Antibody Fv designs against a Desmospora iron-sulfur cluster assembly protein

The target is the iron-sulfur cluster assembly protein from Desmospora: MEVIIEPNTHQRLMECRPTTDAALRLAALHEGCGCGATLLYEMNWDLPQPDDLRQEVGSITVVVDRESALYFDSTLQVEHLPDANGFSLKSANQIYLSNTAL

The starting Fv, numbered sequentially along its heavy (H:) and light (L:) chains, is: VH: EVKLVESGGGLVKPGGSLKLSCAASGFTISKYAMSWVRQTADKRLEWVASIYRSGNIYYSGSVKGRFTISRDIARNILYLQMSSLRSEDTAMYYCARGSYSGRTLQHWGQGTLVTVSS VL: DVVVTQTPLSLPVSLGDQASISCRSSEVVPDIKGLYFLEWYLQKPGQSPKLLIYKASLRAPGVPDRFSGSGSGTDFTLKISRVEAEDLGVYYCFDNREGNYKFGGGTKLEIK

Predicted complex (target, then binder):
Amino acid sequence: MEVIIEPNTHQRLMECRPTTDAALRLAALHEGCGCGATLLYEMNWDLPQPDDLRQEVGSITVVVDRESALYFDSTLQVEHLPDANGFSLKSANQIYLSNTAL
Amino acid sequence: EVKLVESGGGLVKPGGSLKLSCAASGFTISKYAMSWVRQTADKRLEWVASIYRSGNIYYSGSVKGRFTISRDIARNILYLQMSSLRSEDTAMYYCARGSYSGRTLQHWGQGTLVTVSS
Amino acid sequence: DVVVTQTPLSLPVSLGDQASISCRSSEVVPDIKGLYFLEWYLQKPGQSPKLLIYKASLRAPGVPDRFSGSGSGTDFTLKISRVEAEDLGVYYCFDNREGNYKFGGGTKLEIK
């Protein structure tokens, strides 16, 4: 799995990062309501865990837990949305997050 | 390093109450599903209760209405309050941390023994 | 009422043998990717259970490739291609689908 971050988005992520040790976590969460699993996507700052899949994109460390990785396409793009002051997460085939605050 | 340490087990009479604690380190408990799983003397495993990141709580039918799972996020402690205890509740109680997705029991503590006997 | 049945109860082996353990759940519920919420755990003597396999077929980090999980629908299998002394203990399958959360009864892998 490869995460693409364009230079302008990278700069904005650096400005939003809460600490130099924080990584950008991408996750697919299975939390059901009693009738079946609901898949929710998340992008947040978090501390890396020992078993995370990791990718360095410039000065940003991106982390994904191994179970979440099963639900993402092989190439992902993180984009800053200047008008919405948020970020999107998508692949060529799917929008995982159309706009989230970081 | 992920670490889970259970405590609060002991001998209690039927109808009694007991509160178990699980001290967590190496991660923030509010970011993971946390579970209690018990093991009886015949080595059978039984899921007891879970609290998810959202705060949603689920119990096995055998303990619903008698047990309460909770967490103290500030102290990073998971609890299991047990009431109306029965002899069939005698078991080793394990604390377990879920995967980030909340389903797989990735890390287990060493357990604390609860014995319910007259 | 959901029942998770695990066989055999005891599996005596010689070191180097292949071992095979079966798990049957009464419900068939794959996820959106066609993956099953079924896990395998090993409890060695005097230890807590430890995750071996998740999503029916994926090895947890650090688990040797001699362990393999397979199956679909209601029937799942754990195989150990060449049993080593460190593999001895009790194996549990766990149907981790929401609304089920049931362990199998366990299989003790022991030396003949």

All structures and binding outcomes here are computed predictions, not measurements.

Design 1 combines H:Y32H and L:K33N. H:Tyr32 grazes the target's Gln49, and L:Lys33 rests against its Tyr71 (target residues carry no prefix). Predicted affinity is about unchanged, and the starting Fv remains the current lead. The histidine hydrogen-bonds to Gln49, but the asparagine hardly reaches Tyr71 and heavy-chain contacts with Glu31 and Gly32 disappear, so gains and losses may cancel.

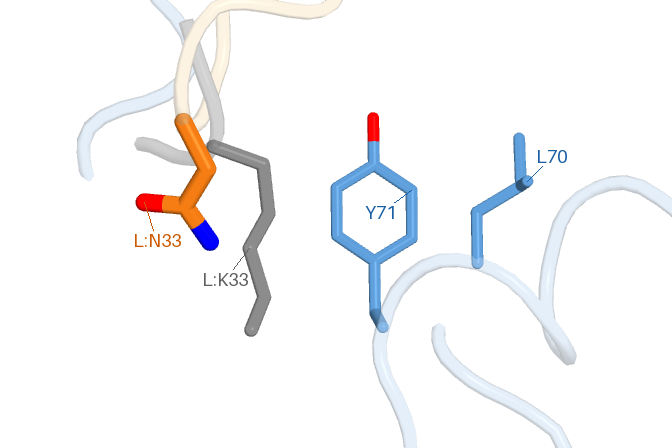
L:K33N near Leu70 and Tyr71, with the old side chain gray, the new one orange and target residues blue. The close-ups each come from a single predicted structure, whose polar contacts are dashed; a bond that most other predictions lack is treated as absent in the text.

Design 2 pairs H:G26I with H:R53F. The glycine brushes Gln49, while the arginine lies against Leu29 and forms a salt bridge with Glu42. The pair is predicted to weaken binding. No reliable pose emerges; losing the salt bridge is a plausible cause, though neither substitution is tested alone.

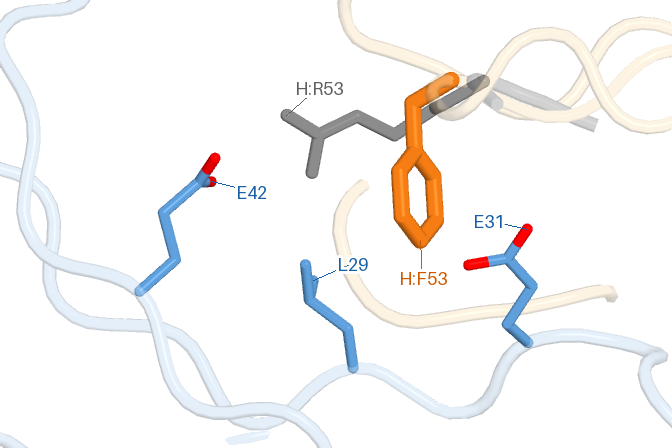
H:R53F with target Leu29, Glu31 and Glu42.

Design 3 makes L:K33I, replacing the lysine that rests on Tyr71. Predicted binding holds steady. Isoleucine keeps that contact, suggesting that the charge is dispensable, and L:Leu35 reaches Tyr71 as L:Asp31 lets go of it.

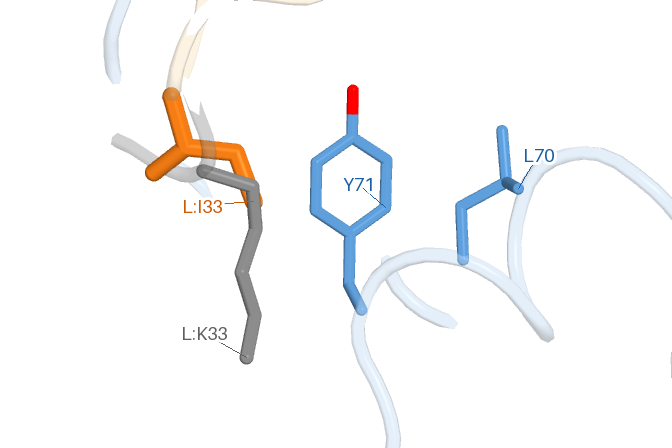
L:K33I beside target Leu70 and Tyr71.

Design 4 introduces H:Y100L and L:L35F. H:Tyr100 nestles against Arg25, Ala27, Leu29 and Asp65 and hydrogen-bonds to Glu42, while L:Leu35 touches Leu70. There is little change in predicted affinity. The new leucine retains only Arg25 and Asp65, but the phenylalanine covers both Leu70 and Tyr71, perhaps compensating.

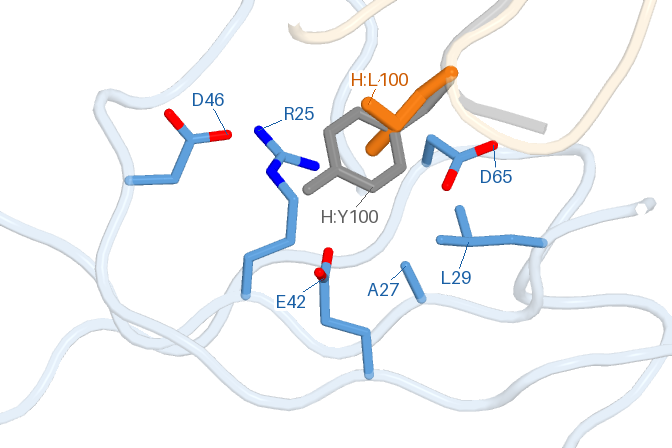
H:Y100L among target Arg25, Ala27, Leu29, Glu42 and Asp65.

Design 5 carries H:S101K, at a serine whose backbone hydrogen-bonds to that of His30. Predicted affinity stays level. The lysine enters the site used by H:Tyr100 and forms a salt bridge with Glu42, while the tyrosine picks up Asp46 and Gln49. These gains may be offset by the loss of H:Lys31's bridge to Asp46 and H:Arg97's bond to Gln49.

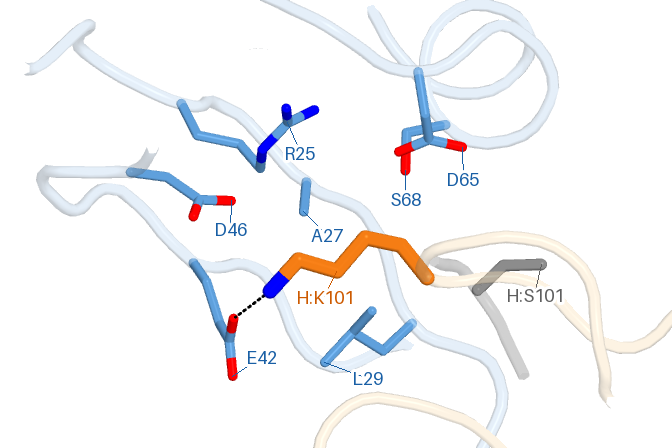
H:S101K with target Arg25, Leu29, Glu42 and Asp65.

Design 6 joins H:K31N, H:S99H and L:R97L. The original residues respectively form a salt bridge with Asp46, hydrogen-bond to Glu67 and skim Gly36. Binding is predicted to stay much the same. Asparagine and histidine hydrogen-bond to their predecessors' partners and leucine meets Gly34. New bonds elsewhere seem to balance losses at Leu29, His30 and Gly32.

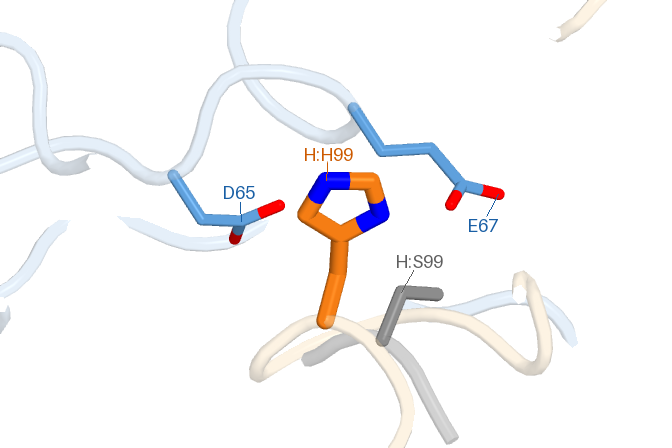
H:S99H beside target Asp65 and Glu67.

Design 7 makes H:R53E, L:I32Y and L:L58A. The arginine contacts Leu29 and Glu42, the isoleucine Leu39, and the leucine Leu70. Predicted affinity falls sharply, with no dependable pose. Glutamate may repel Glu42, tyrosine may crowd Leu39 and alanine offers Leu70 less surface, but these effects cannot be separated.

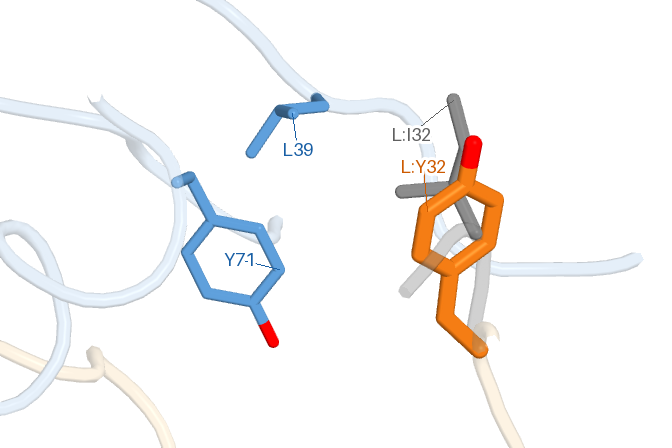
L:I32Y laid onto the earlier design's pose, with target Leu39 and Tyr71.

Design 8 combines H:S101T, L:L35P and L:P61V. The serine bonds to His30, the leucine touches Leu70, and the proline sits against Asp51 and Arg66. The set is predicted to impair binding severely. The complex cannot be modelled with confidence, possibly because a branched residue at H:101 or the proline changes distort the loops.

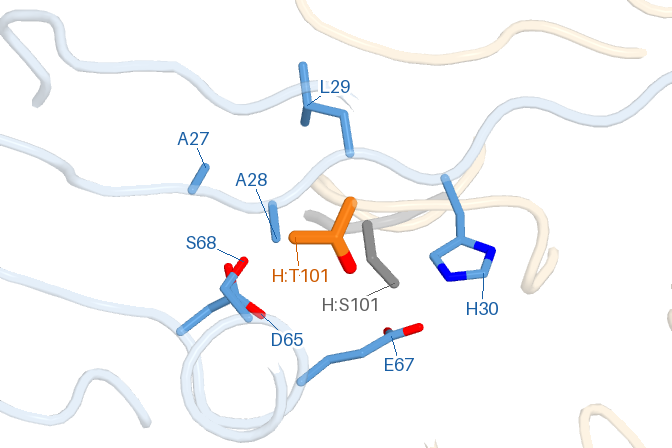
H:S101T with target Leu29, His30, Asp65 and Ser68.

Design 9 changes only the serine bonded to His30, through H:S101W. This is predicted to diminish binding greatly. No trustworthy pose results, and the rigid indole probably cannot adapt to the space as flexible lysine does.

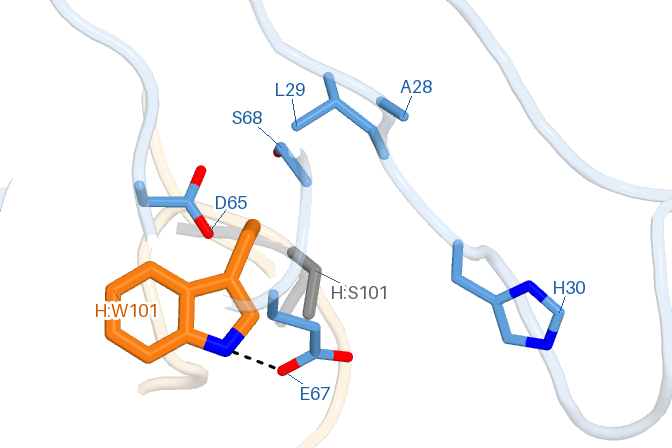
H:S101W near target Leu29, His30, Asp65 and Ser68.

Design 10, H:Y100F, removes the hydroxyl from the tyrosine that bonds to Glu42. Predicted affinity scarcely moves. The ring still meets Arg25, Ala27, Leu29 and Asp65, so the lost hydrogen bond appears expendable.

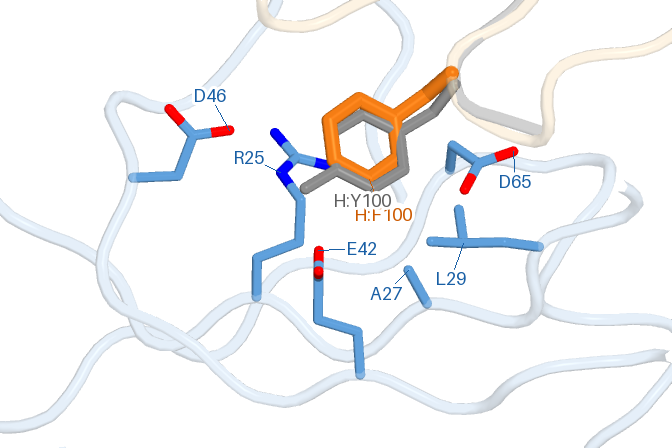
H:Y100F among target Arg25, Ala27, Leu29, Glu42 and Asp65.

Design 11 brings together H:A33G, H:G102Y and L:Y101P, all at positions without persistent target contact. Predicted affinity rises, and this becomes the current lead. H:Tyr102 settles against His30, which L:Ile32 and L:Lys55 now also engage. The other two substitutions stay off the target but could reshape the loops, so none can take sole credit.

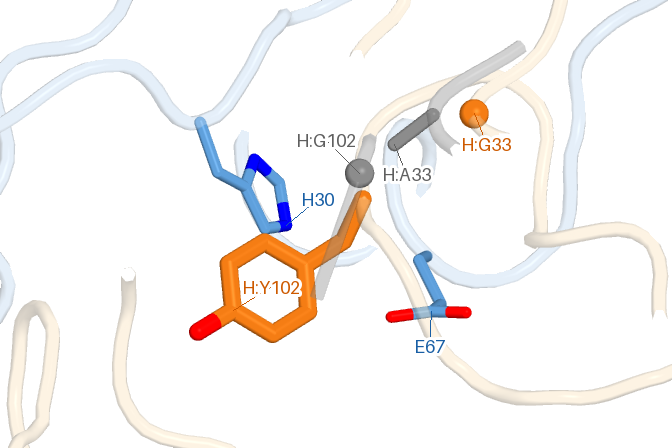
H:G102Y and H:A33G with target His30 and Glu67.

Design 12 applies H:S101Y to the current lead, where the serine touches Leu29 and hydrogen-bonds to Asp65 and the His30 backbone. It is predicted to weaken binding drastically. There is no reliable pose, and as with tryptophan, a bulky ring probably does not fit.

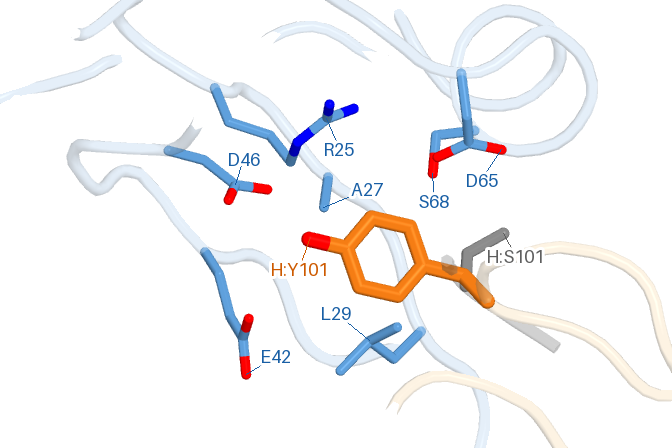
H:S101Y with target Leu29, Glu42, Asp65 and Ser68.

Design 13 makes H:Y100L alone, removing the ring that contacts Arg25, Ala27, Leu29, Glu42 and Asp65. Predicted affinity falls. Leucine again gives up Ala27, Leu29 and Glu42. Since phenylalanine is tolerated, lost packing is the likelier cause, which L:L35F or the different background may mask in design 4.

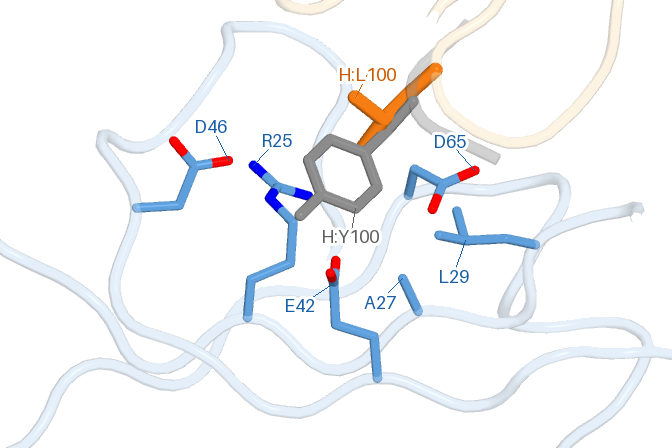
H:Y100L near target Arg25, Ala27, Leu29, Glu42 and Asp65.

Design 14 pairs H:G98L, at a glycine with no lasting target contact, with L:L58Y, at a leucine lying on Leu70. The pair is predicted to strengthen binding, and both pass into the current lead. The tyrosine stays on Leu70 and H:Leu98 stays off the target, so the contacts do not explain the gain.

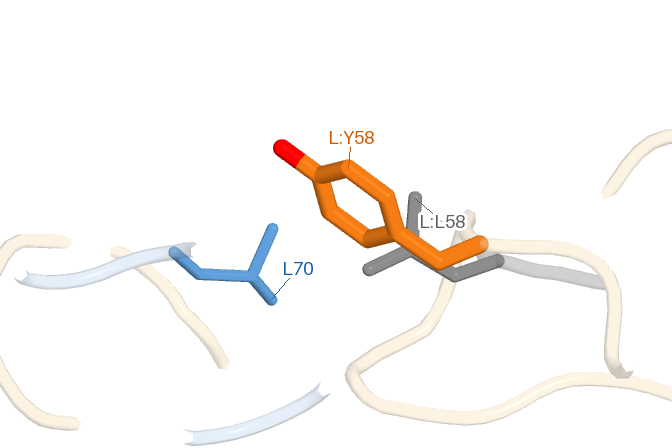
L:L58Y beside target Leu70.

Design 15 combines H:S101H, H:T104H and H:Q106R. The serine now contacts Leu29, His30, Asp65 and Ser68, and the threonine hydrogen-bonds to Glu67, which the glutamine just reaches. Predicted affinity falls steeply, leaving no credible pose. Another ring at H:101 is a likely contributor, though the accompanying substitutions may matter too.

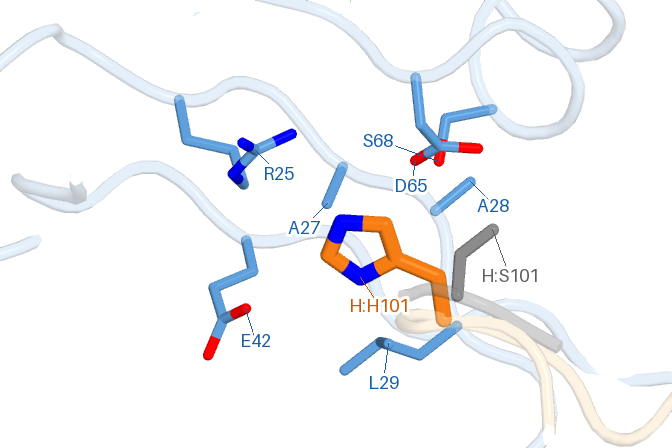
H:S101H with target Leu29, Glu42, Asp65 and Ser68.

Design 16 makes H:R97Q and L:L35V. The arginine hydrogen-bonds to Gln49, and the leucine spans Leu70 and Tyr71. Together they are predicted to impair binding greatly. Glutamine merely grazes Asp51, valine keeps only Tyr71, and L:Ile32 and L:Lys33 lose contacts with that ring. Both replacements may be too short for their sites.

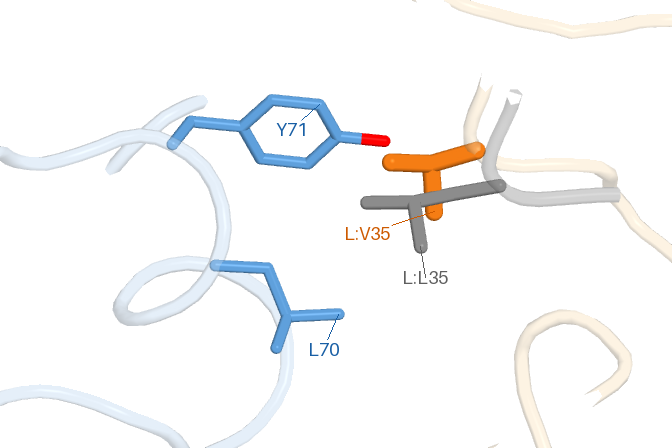
L:L35V beside target Leu70 and Tyr71.

Design 17, H:Y102G, restores glycine in place of the tyrosine lying against His30 and Glu67. The substitution is predicted to boost binding and gives a new current lead. Glycine itself hardly touches the target, but H:Tyr52 gains contact with Glu31, and H:Ser101 and H:Arg103 bond to the Glu31 backbone. A more flexible loop may approach more closely, and the gain in design 11 may have come from its other substitutions.

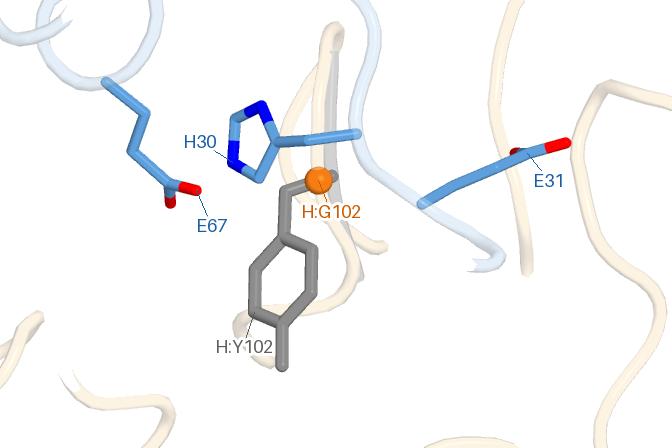
H:Y102G with target His30, Glu31 and Glu67.

Design 18 introduces H:R103N, H:T104N and L:P61R. The arginine bonds to the Glu31 backbone, the threonine bonds to Glu67, and the proline rests on Asp51 and Arg66. A large fall in predicted affinity follows. H:Asn104 keeps Glu67, but the pose shifts and H:Asn103 and CDR-H2 lose contacts with Glu31. L:Arg61 forms a salt bridge with Asp51 yet lies near the like-charged Arg66. That repulsion and the looser hold on Glu31 may both contribute.

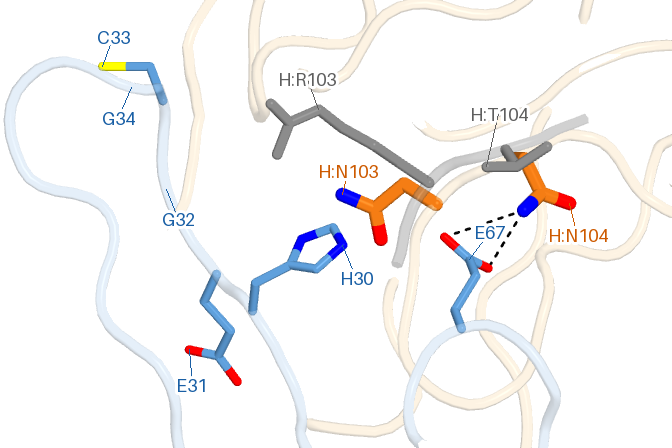
H:R103N and H:T104N with target His30, Glu31, Gly32 and Glu67.

Design 17 is the best overall. It carries H:A33G, H:G98L, L:L58Y and L:Y101P, has a confidently modelled interface, and is predicted to bind far better than the starting Fv. Its sequence is: VH: EVKLVESGGGLVKPGGSLKLSCAASGFTISKYGMSWVRQTADKRLEWVASIYRSGNIYYSGSVKGRFTISRDIARNILYLQMSSLRSEDTAMYYCARLSYSGRTLQHWGQGTLVTVSS VL: DVVVTQTPLSLPVSLGDQASISCRSSEVVPDIKGLYFLEWYLQKPGQSPKLLIYKASYRAPGVPDRFSGSGSGTDFTLKISRVEAEDLGVYYCFDNREGNPKFGGGTKLEIK

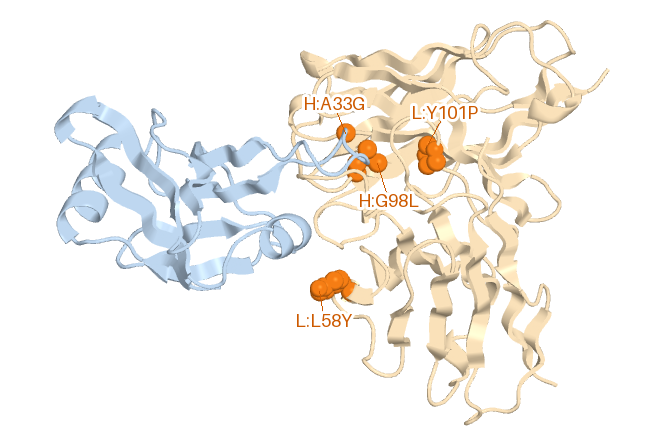
The whole final complex, with the target pale blue, the binder pale orange and side chains that differ from the start as orange spheres.

The predictions favor an interface centered on CDR-H3. H:100 suits an aromatic ring against Arg25, Ala27, Leu29 and Asp65, with the hydroxyl optional. H:101 suits a small, polar serine that bonds to Asp65, Ser68 and the backbone of His30 and Glu31. Lysine is tolerated there in the starting Fv, but tryptophan and tyrosine are strongly disfavored, as are the combinations containing histidine or threonine. In the final background, glycine is preferred to tyrosine at H:102.

Around this loop, the favored designs meet acidic residues with basic or polar ones: H:Lys31 for Asp46, H:Arg53 for Glu42, and H:Ser99 and H:Thr104 for Glu67, with CDR-H2 and H:Arg103 holding Glu31. The light chain covers Leu39, Leu70 and Tyr71 with sizeable hydrophobic side chains at L:32, L:35 and L:58. The predictions caution against replacing H:Arg53, H:Arg97, H:Arg103 or L:Pro61, or shortening L:Leu35, although that evidence comes entirely from combined substitutions. Three of the four retained substitutions make no persistent target contact, which suggests that residues shaping the loops also matter for predicted affinity.